The site on this target, a PAAR domain-containing protein from Pseudoalteromonas, posed a mixed chemical problem. Its strands and loops carried greasy phenylalanine, isoleucine and valine side chains among glycines and polar residues. A binder had to cover nonpolar surface without leaving nearby polar groups short of hydrogen bonds.

The target sequence, which may be one domain of the protein: MPAISLNKAQTNLHDDYNPATVAAAQNTFKVGGEAVLCVGDVLSVHLHSKDSKLPPHAGQTVTKGAPGFTIGRKAVARVGDVSSCNAKIEDGFAQFIVGNKGGAA

The starting design, an 83-residue minibinder: RVVIKPRPEGDTLKMTFIDEDEDDDEEFSLTIRLIDPSGTEEIINPHQPLKPNATVPADADITGVSLVELEDSDGNVEIINLN

The two are predicted to dock like this:
């Protein structure tokens, strides 16, 4: 079961694009002193690792999260959750696991 | 069993999630309602098993909040009046 993801989490290298960091938009709920990431949170601008002529990934957002865990109606993001550029979050808070149960019926 | 120890400290609700069981297969659900004086709610719904013997610090911003309700999956309700 994947760990909850927090502000400044890094993503994987994806399609030869460099890892991004993800910025939490909400500051209401924090775990371990960092705001929890949700669907819609923005990835940092990141460049293709090999070909600088390719366009940067800019304005990319987390697109999937936990079905049963929301903050302000936005699903919480976890390690392995995907973004609009297919980056997956790699960092989380290992003691706080967020599963797929409890989703909306 | 997961125990939640809420402590308001200024504009922050400090919470500590403590797993008292060594068996981590048990799920818990918690609904946290942050209610302002007009009755408007922000709802945080943590739904997860913790790792065994984990102690997890969490915080909620309670700026402008007058009432906190914490309801667990067993129906136990803790109410914190912030005024």
């Amino acid at each position: 079961m994947p760990a909850i993801s927090l502000n400044k989490a890094q993503t994987n290298l994806h399609d030869d694009y460099n890892p991004a960091t993800v910025a939490a938009a909400q500051n209401t709920f924090k775990v371990g002193g960092e705001a929890v990431l949700c669907v819609g949170d923005v990835l940092s601008v990141h460049l293709h690792s090999k070909d600088s002529k390719l366009p940067p990934h800019a304005g990319q957002t987390v697109t999937k999260g936990a079905p049963g865990f929301t903050i302000g109606r936005k699903a919480v993001a976890r390690v392995g959750d995907v973004s609009s550029c297919n980056a997956k979050i790699e960092d989380g808070f290992a003691q706080f696991i967020v599963g797929n149960k409890g989703g909306a019926a | 069993r997961v125990v939640i120890k809420p402590r308001p400290e200024g504009d922050t609700l400090k919470m500590t999630f403590i797993d008292e069981d060594e068996d981590d297969d048990e799920e818990f659900s918690l609904t946290i309602r942050l209610i302002d004086p007009s009755g408007t709610e922000e709802i945080i719904n943590p739904h997860q098993p913790l790792k065994p013997n984990a102690t997890v610090p969490a915080d909620a911003d309670i700026t402008g909040v007058s009432l906190v309700e914490l309801e667990d999956s067993d129906g136990n309700v803790e109410i914190i009046n912030l005024n």

All structures were modelled, and computation rather than measurement decided whether a mutation strengthened binding, weakened it or left it alone.

## Variant 1: Q48E

Q48E, in the binder's fourth strand, left predicted affinity about the same as in the starting design. The glutamine had rested against target F96 and V98 and hydrogen-bonded to the backbone of G99. Glutamate has a similar shape but is charged and lacks the side-chain hydrogen-bond donor. The variant could not be placed reliably on the target, so its contacts were unknown, and the starting design was kept.

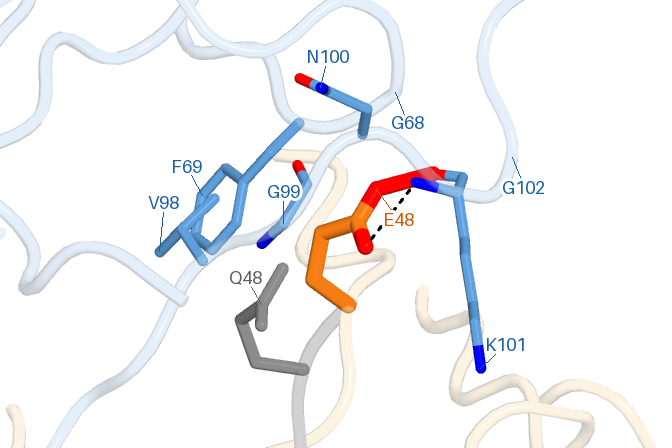
Q48E, with the old side chain in gray, the new one in orange, and target residues including F69, V98 and G99 in blue. Only one of the repeated predictions is pictured each time, with dashes for its possible hydrogen bonds; the text follows the consensus of the predictions, so the two can differ.

## Variant 2: P46I

With P46I, also in the fourth strand, predicted affinity rose. Both proline and isoleucine lay against target F69, so no new partner explained the gain. Isoleucine is branched at its beta carbon and favors an extended backbone, whereas proline tends to disturb strands, so a more regular strand or a closer fit may have helped. This became the best design so far.

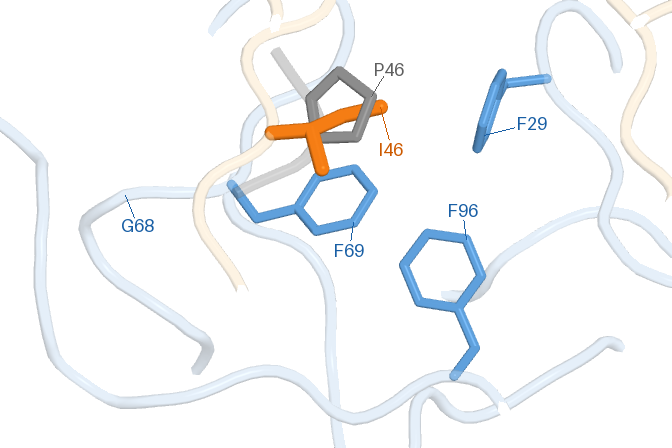
P46I beside target F29, G68, F69 and F96.

## Variant 3: F17L, E42A and Q48E

Together, F17L, E42A and Q48E scored about level with the best design so far and were not kept. In the binder's second strand, L17 reached target F96, where the phenylalanine had made no lasting contact. In the fourth strand, A42 gave up the glutamate's hydrogen bond and packing with target T28, while E48 touched V98 and G99 instead of F96, I97 and V98. These changes may have been minor or may have cancelled.

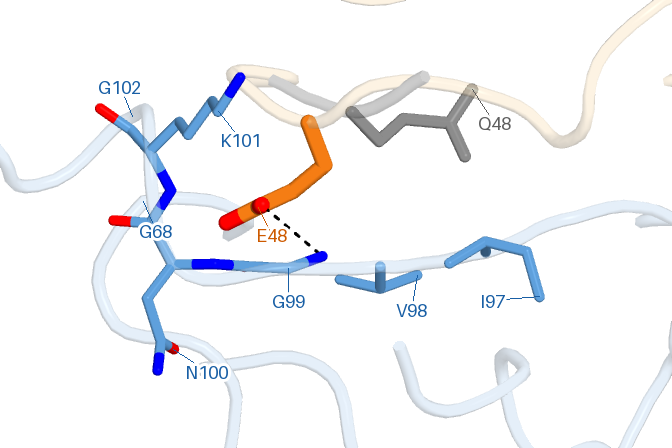
Q48E among target residues including I97, V98 and G99.

## Variant 4: M15H and A58S

Predicted affinity fell steeply with M15H and A58S, and both were discarded. Binder M15, in the second strand, and A58, in the fifth, had both leaned on target F29. The variant had no dependable bound structure. Polar side chains plausibly made a poor cover for that aromatic ring, since burying them costs their hydrogen bonds to water, but the loss could not be assigned to either mutation.

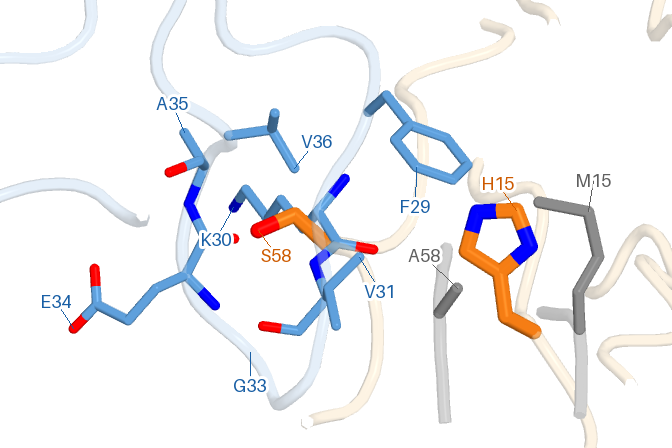
A58S and M15H, laid onto the earlier design's pose, near target residues including F29, K30 and V31.

## Variant 5: F17M and Q48N

F17M with Q48N brought no clear change in predicted affinity. The flexible methionine at binder position 17 gained a contact with target F96, while the shorter amide at 48 lost the glutamine's packing against F96, I97 and V98. Either the gain offset the loss or those glutamine contacts were worth little. Neither mutation was carried forward.

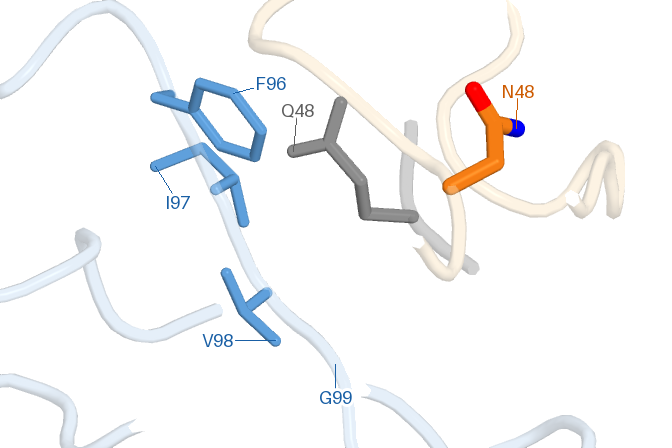
Q48N with target F96, I97, V98 and G99.

## Variant 6: D59A

Predicted affinity held steady with D59A, in the binder's fifth strand. Alanine lost the aspartate's packing against target K30 but preserved the hydrogen bond between their backbones. That bond needs no particular side chain, and the result suggested that a negative charge beside this lysine added little. The aspartate stayed.

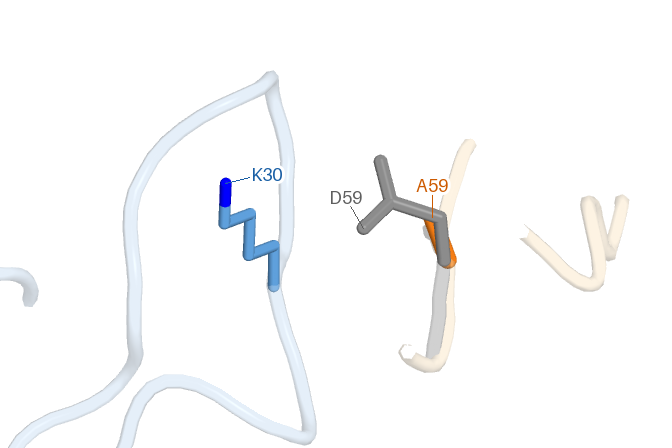
D59A next to target K30.

## Variant 7: L34T

L34T, in the third strand, made a poorer predicted binder and was dropped. The leucine had only grazed target T28, and threonine made no persistent contact. Binder E42 also lost its hydrogen bond to T28, although variant 3 had lost that bond without a net penalty. The contacts therefore explained little; the larger leucine may have supported the binder's own fold.

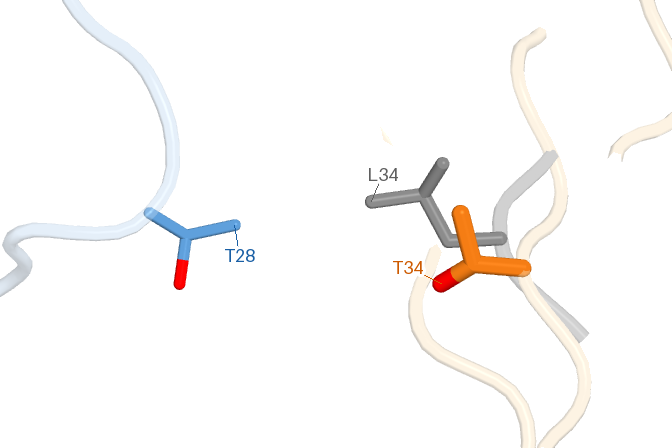
L34T and target T28.

## Variant 8: D59E and A60V

D59E and A60V, neighbors in the fifth strand, increased predicted affinity greatly. Binder E59 retained the backbone hydrogen bond to target K30. Where A60 had merely brushed target T28 and F29, valine packed against F29. Elsewhere, binder F17 replaced M15 on that ring, and binder Q48 gained packing and a hydrogen bond with the backbone of target G68.

Fuller nonpolar coverage of F29 was a reasonable explanation, though neither mutation was tested alone. Both joined P46I in the best design so far.

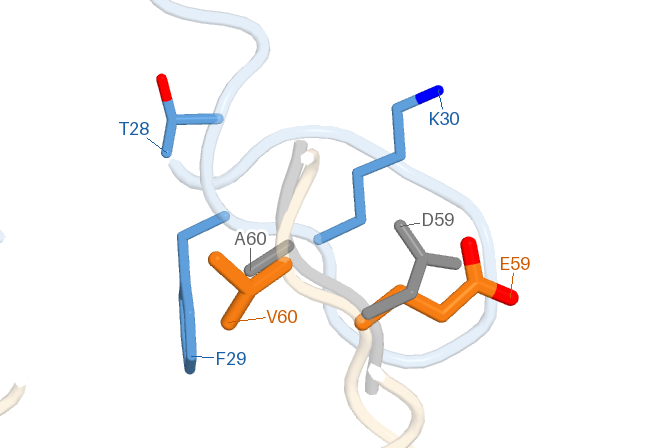
D59E and A60V alongside target T28, F29 and K30.

## Variant 9: H47G and V56R

The variant carrying H47G and V56R scored below the best design so far and was set aside. In the fourth strand, glycine preserved the histidine's backbone hydrogen bond to target G68. In the fifth, arginine kept the valine's contact with target F96 but lost Q95. Binder I46 gained target F29 as F17 left it, and Q48 lost its hold on G68. Glycine might have loosened the strand, or a long charged side chain might have suited F96 poorly; the pair did not separate these possibilities.

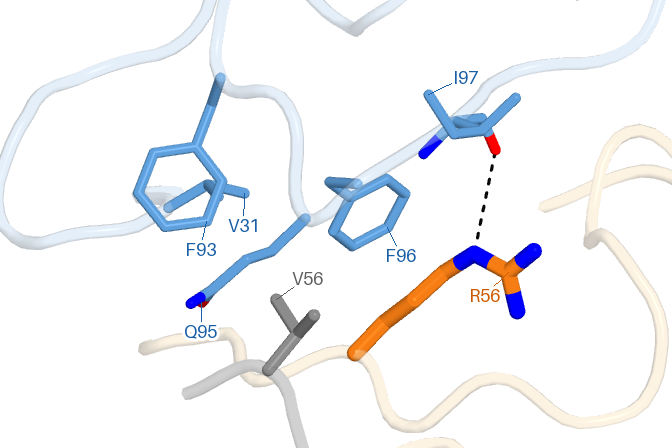
V56R near target residues including F93, Q95 and F96.

## Variant 10: K51L

K51L, in the loop after the fourth strand, decreased predicted affinity and was not adopted. The lysine had both packed against target I97 and shared a backbone hydrogen bond with it, whereas leucine found no stable partner. Binder F17 lost target F29 and Q48 lost G68, although I46 and H47, respectively, gained packing on those residues. In this version of the loop, a more hydrophobic side chain was apparently not positioned to be useful.

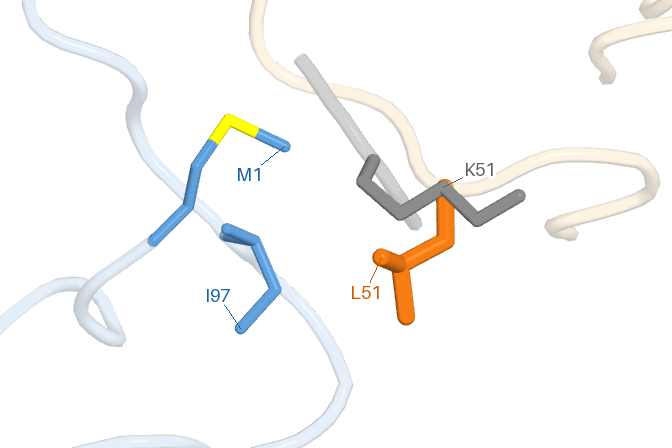
K51L with target M1 and I97.

## Variant 11: P49A, K51L and A58V

Combining P49A, K51L and A58V gave a far better predicted binder, and all three entered the best design so far. The binder shifted on the target. Its P49 had lain along target G99, N100 and K101, with a backbone hydrogen bond to G99, and its K51 had engaged I97; now A49 and L51 both met F96. In the fifth strand, V58 put a larger nonpolar group where alanine had touched target F29.

Binder I46 also took over from F17 on F29, and H47 traded its backbone bond to target G68 for packing against G68 and F69. Since K51L alone had lowered predicted affinity, either the other mutations outweighed it or they changed its setting. Removing the proline may have let the loop lie differently.

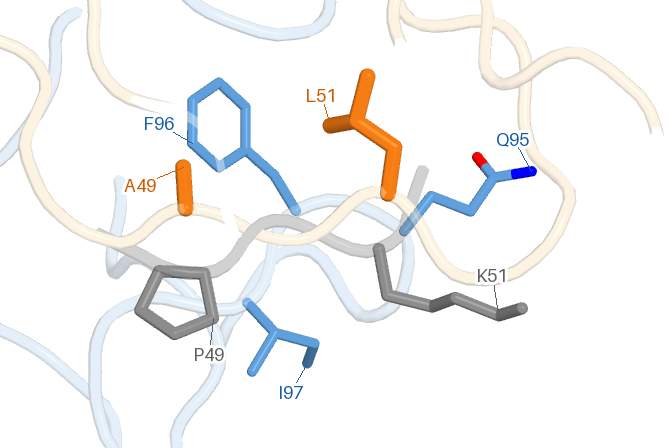
P49A and K51L near target Q95, F96 and I97, with the old binder laid onto the new pose.

## Variant 12: E22S

E22S made no appreciable difference to predicted affinity and was not retained. Neither glutamate nor serine at this binder loop position made regular contact with the target, so removing the charge presumably left the interface undisturbed.

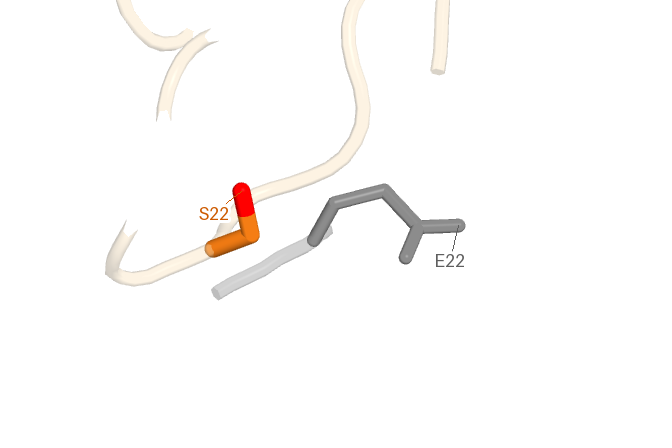
E22S, with no target residue close enough to be drawn.

## Variant 13: I46P and A49P

Predicted affinity was much lower when I46P and A49P restored two of the starting prolines. Binder position 46 kept target F69 but lost F29, and position 49 exchanged packing on F96 for a glancing contact with I97. The backbone hydrogen bond between binder Q48 and target G99 also disappeared.

Proline restricts the backbone and has no amide hydrogen, so it may have kept this stretch from lying closely along the target. That reading agreed with variants 2 and 11, although each proline's share of the loss was unknown. I46 and A49 remained.

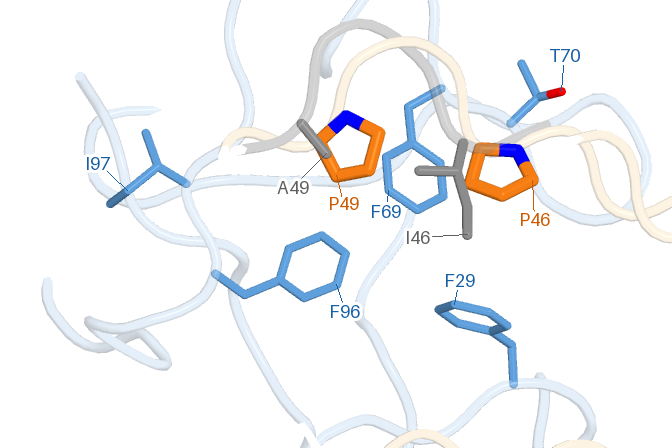
I46P and A49P with target residues including F29, F69, F96 and I97.

## Variant 14: Q48A

Q48A scored above the best design so far and replaced it. The glutamine's contact in the preceding design had been a backbone hydrogen bond to target G99; alanine instead sat against F96. Binder H47 gained hydrogen bonding to target G68 and E27 reached target M1, while H47 left F69, A49 left F96, and L50 lost a backbone bond to I97.

Variants with glutamate or asparagine here had brought no gain, albeit in earlier designs. A small nonpolar side chain probably fitted beside F96 more easily than those polar ones.

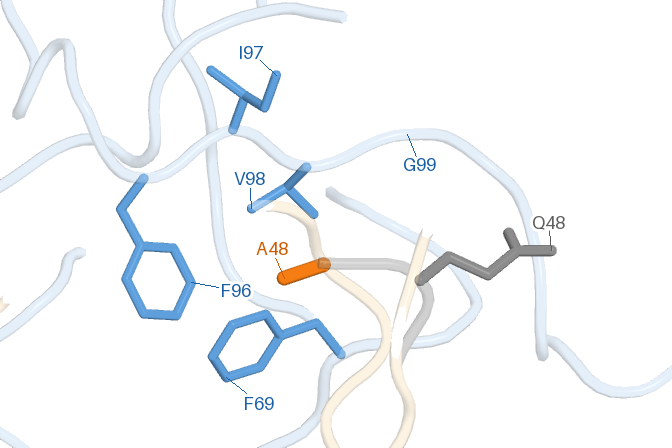
Q48A beside target residues including F69, F96 and G99.

## Variant 15: E9R, S38K and N53S

With E9R, S38K and N53S, predicted affinity was essentially unchanged. Binder position 9 lay in the first strand and the others in loops, and none engaged the target consistently before or after. Binder V56 lost its contact with target Q95 at no evident cost. The added positive charge seemed to offer nothing, and the mutations were left behind.

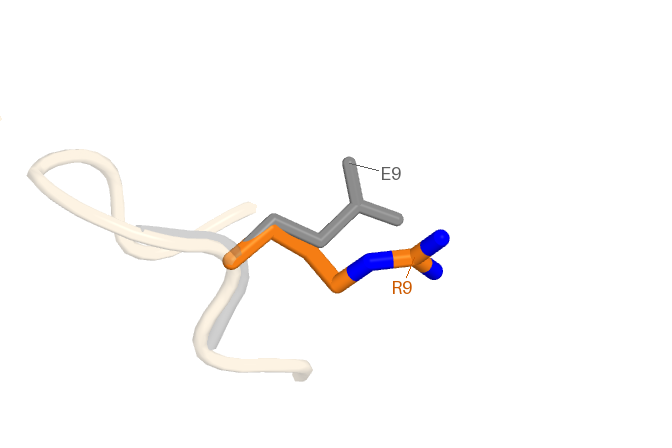
E9R, with no target residue near enough to appear.

## Variant 16: I43T

I43T, in the fourth strand, produced an about equally good predicted binder. Threonine made the same backbone hydrogen bond to target G72 as isoleucine. Both are beta-branched and suit strands, which may be why the added hydroxyl was tolerated at a position that met the target through its main chain. Isoleucine was kept.

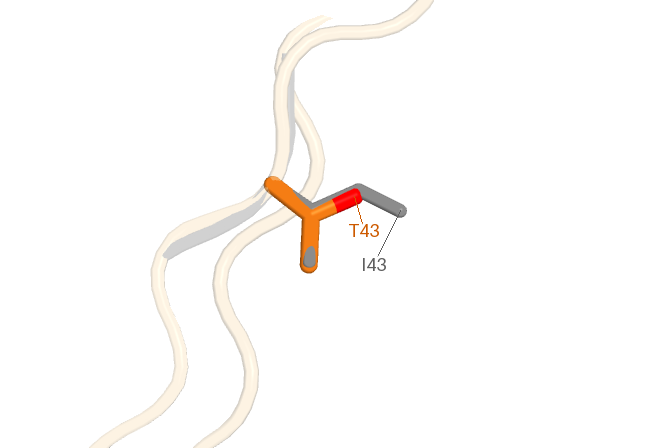
I43T, with no target residue within drawing range.

## Variant 17: A49V and L51D

Predicted affinity fell with the loop mutations A49V and L51D, and neither was kept. The backbone hydrogen bonds from binder 49 to target I97 and from 51 to Q95 survived, but packing thinned. Valine lost the alanine's packing against target M1 and I97, and aspartate touched Q95 without the leucine's reach to A94 and I97. A new salt bridge between binder E27 and target K101 did not make up the difference. Branching at 49, charge at 51, or both may have spoiled the fit around I97.

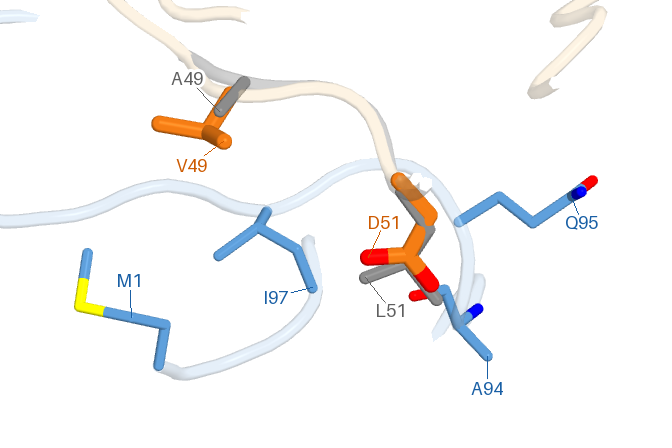
A49V and L51D with target M1, A94, Q95 and I97.

## The final design and what the predictions favored

Variant 14 was the best design overall, with far higher predicted affinity than the start. It carried P46I, Q48A, P49A, K51L, A58V, D59E and A60V.

Its sequence: RVVIKPRPEGDTLKMTFIDEDEDDDEEFSLTIRLIDPSGTEEIINIHAALLPNATVPVEVDITGVSLVELEDSDGNVEIINLN

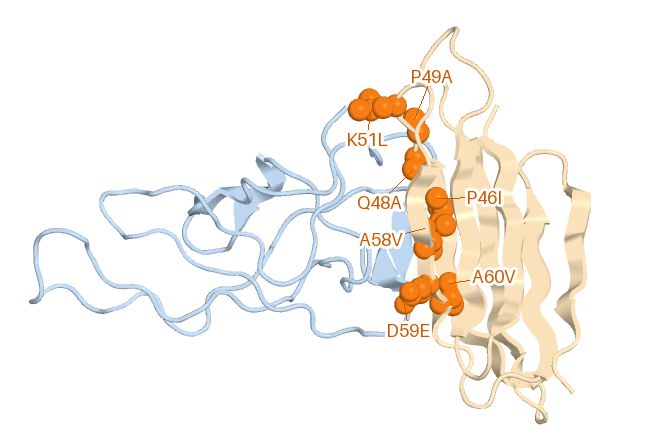
The whole final complex, with the target in pale blue, the binder in pale orange, and side chains that differ from the start as orange spheres.

The predictions favored a binder that paired its backbone with the target's. Binder positions 43, 45 and 47 hydrogen-bonded to target G72, T70 and G68; positions 57, 59 and 61 to G32, K30 and T28; and loop positions 49 and 51 to I97 and Q95. Where the contact was mainly backbone, as at 43 and 59, the side chain had some freedom.

Around those bonds, the predictions favored nonpolar side chains on the target's aromatic rings. Binder I44, I46, V58 and V60 covered target F29, with I46 also on F69, while binder F17, A48, L50 and V56 covered F96. The preferred pattern was beta-branched hydrophobic residues at 46, 56, 58 and 60, small ones at 48 and 49, and leucine at 51 when accompanied by A49 and V58, though several of these preferences rested on combined mutations.

The predictions argued against prolines at 46 and 49, polar replacements facing target F29, and threonine in place of binder L34. They also disfavored G47 paired with R56, and V49 paired with D51. Changing charges away from the interface brought no predicted benefit.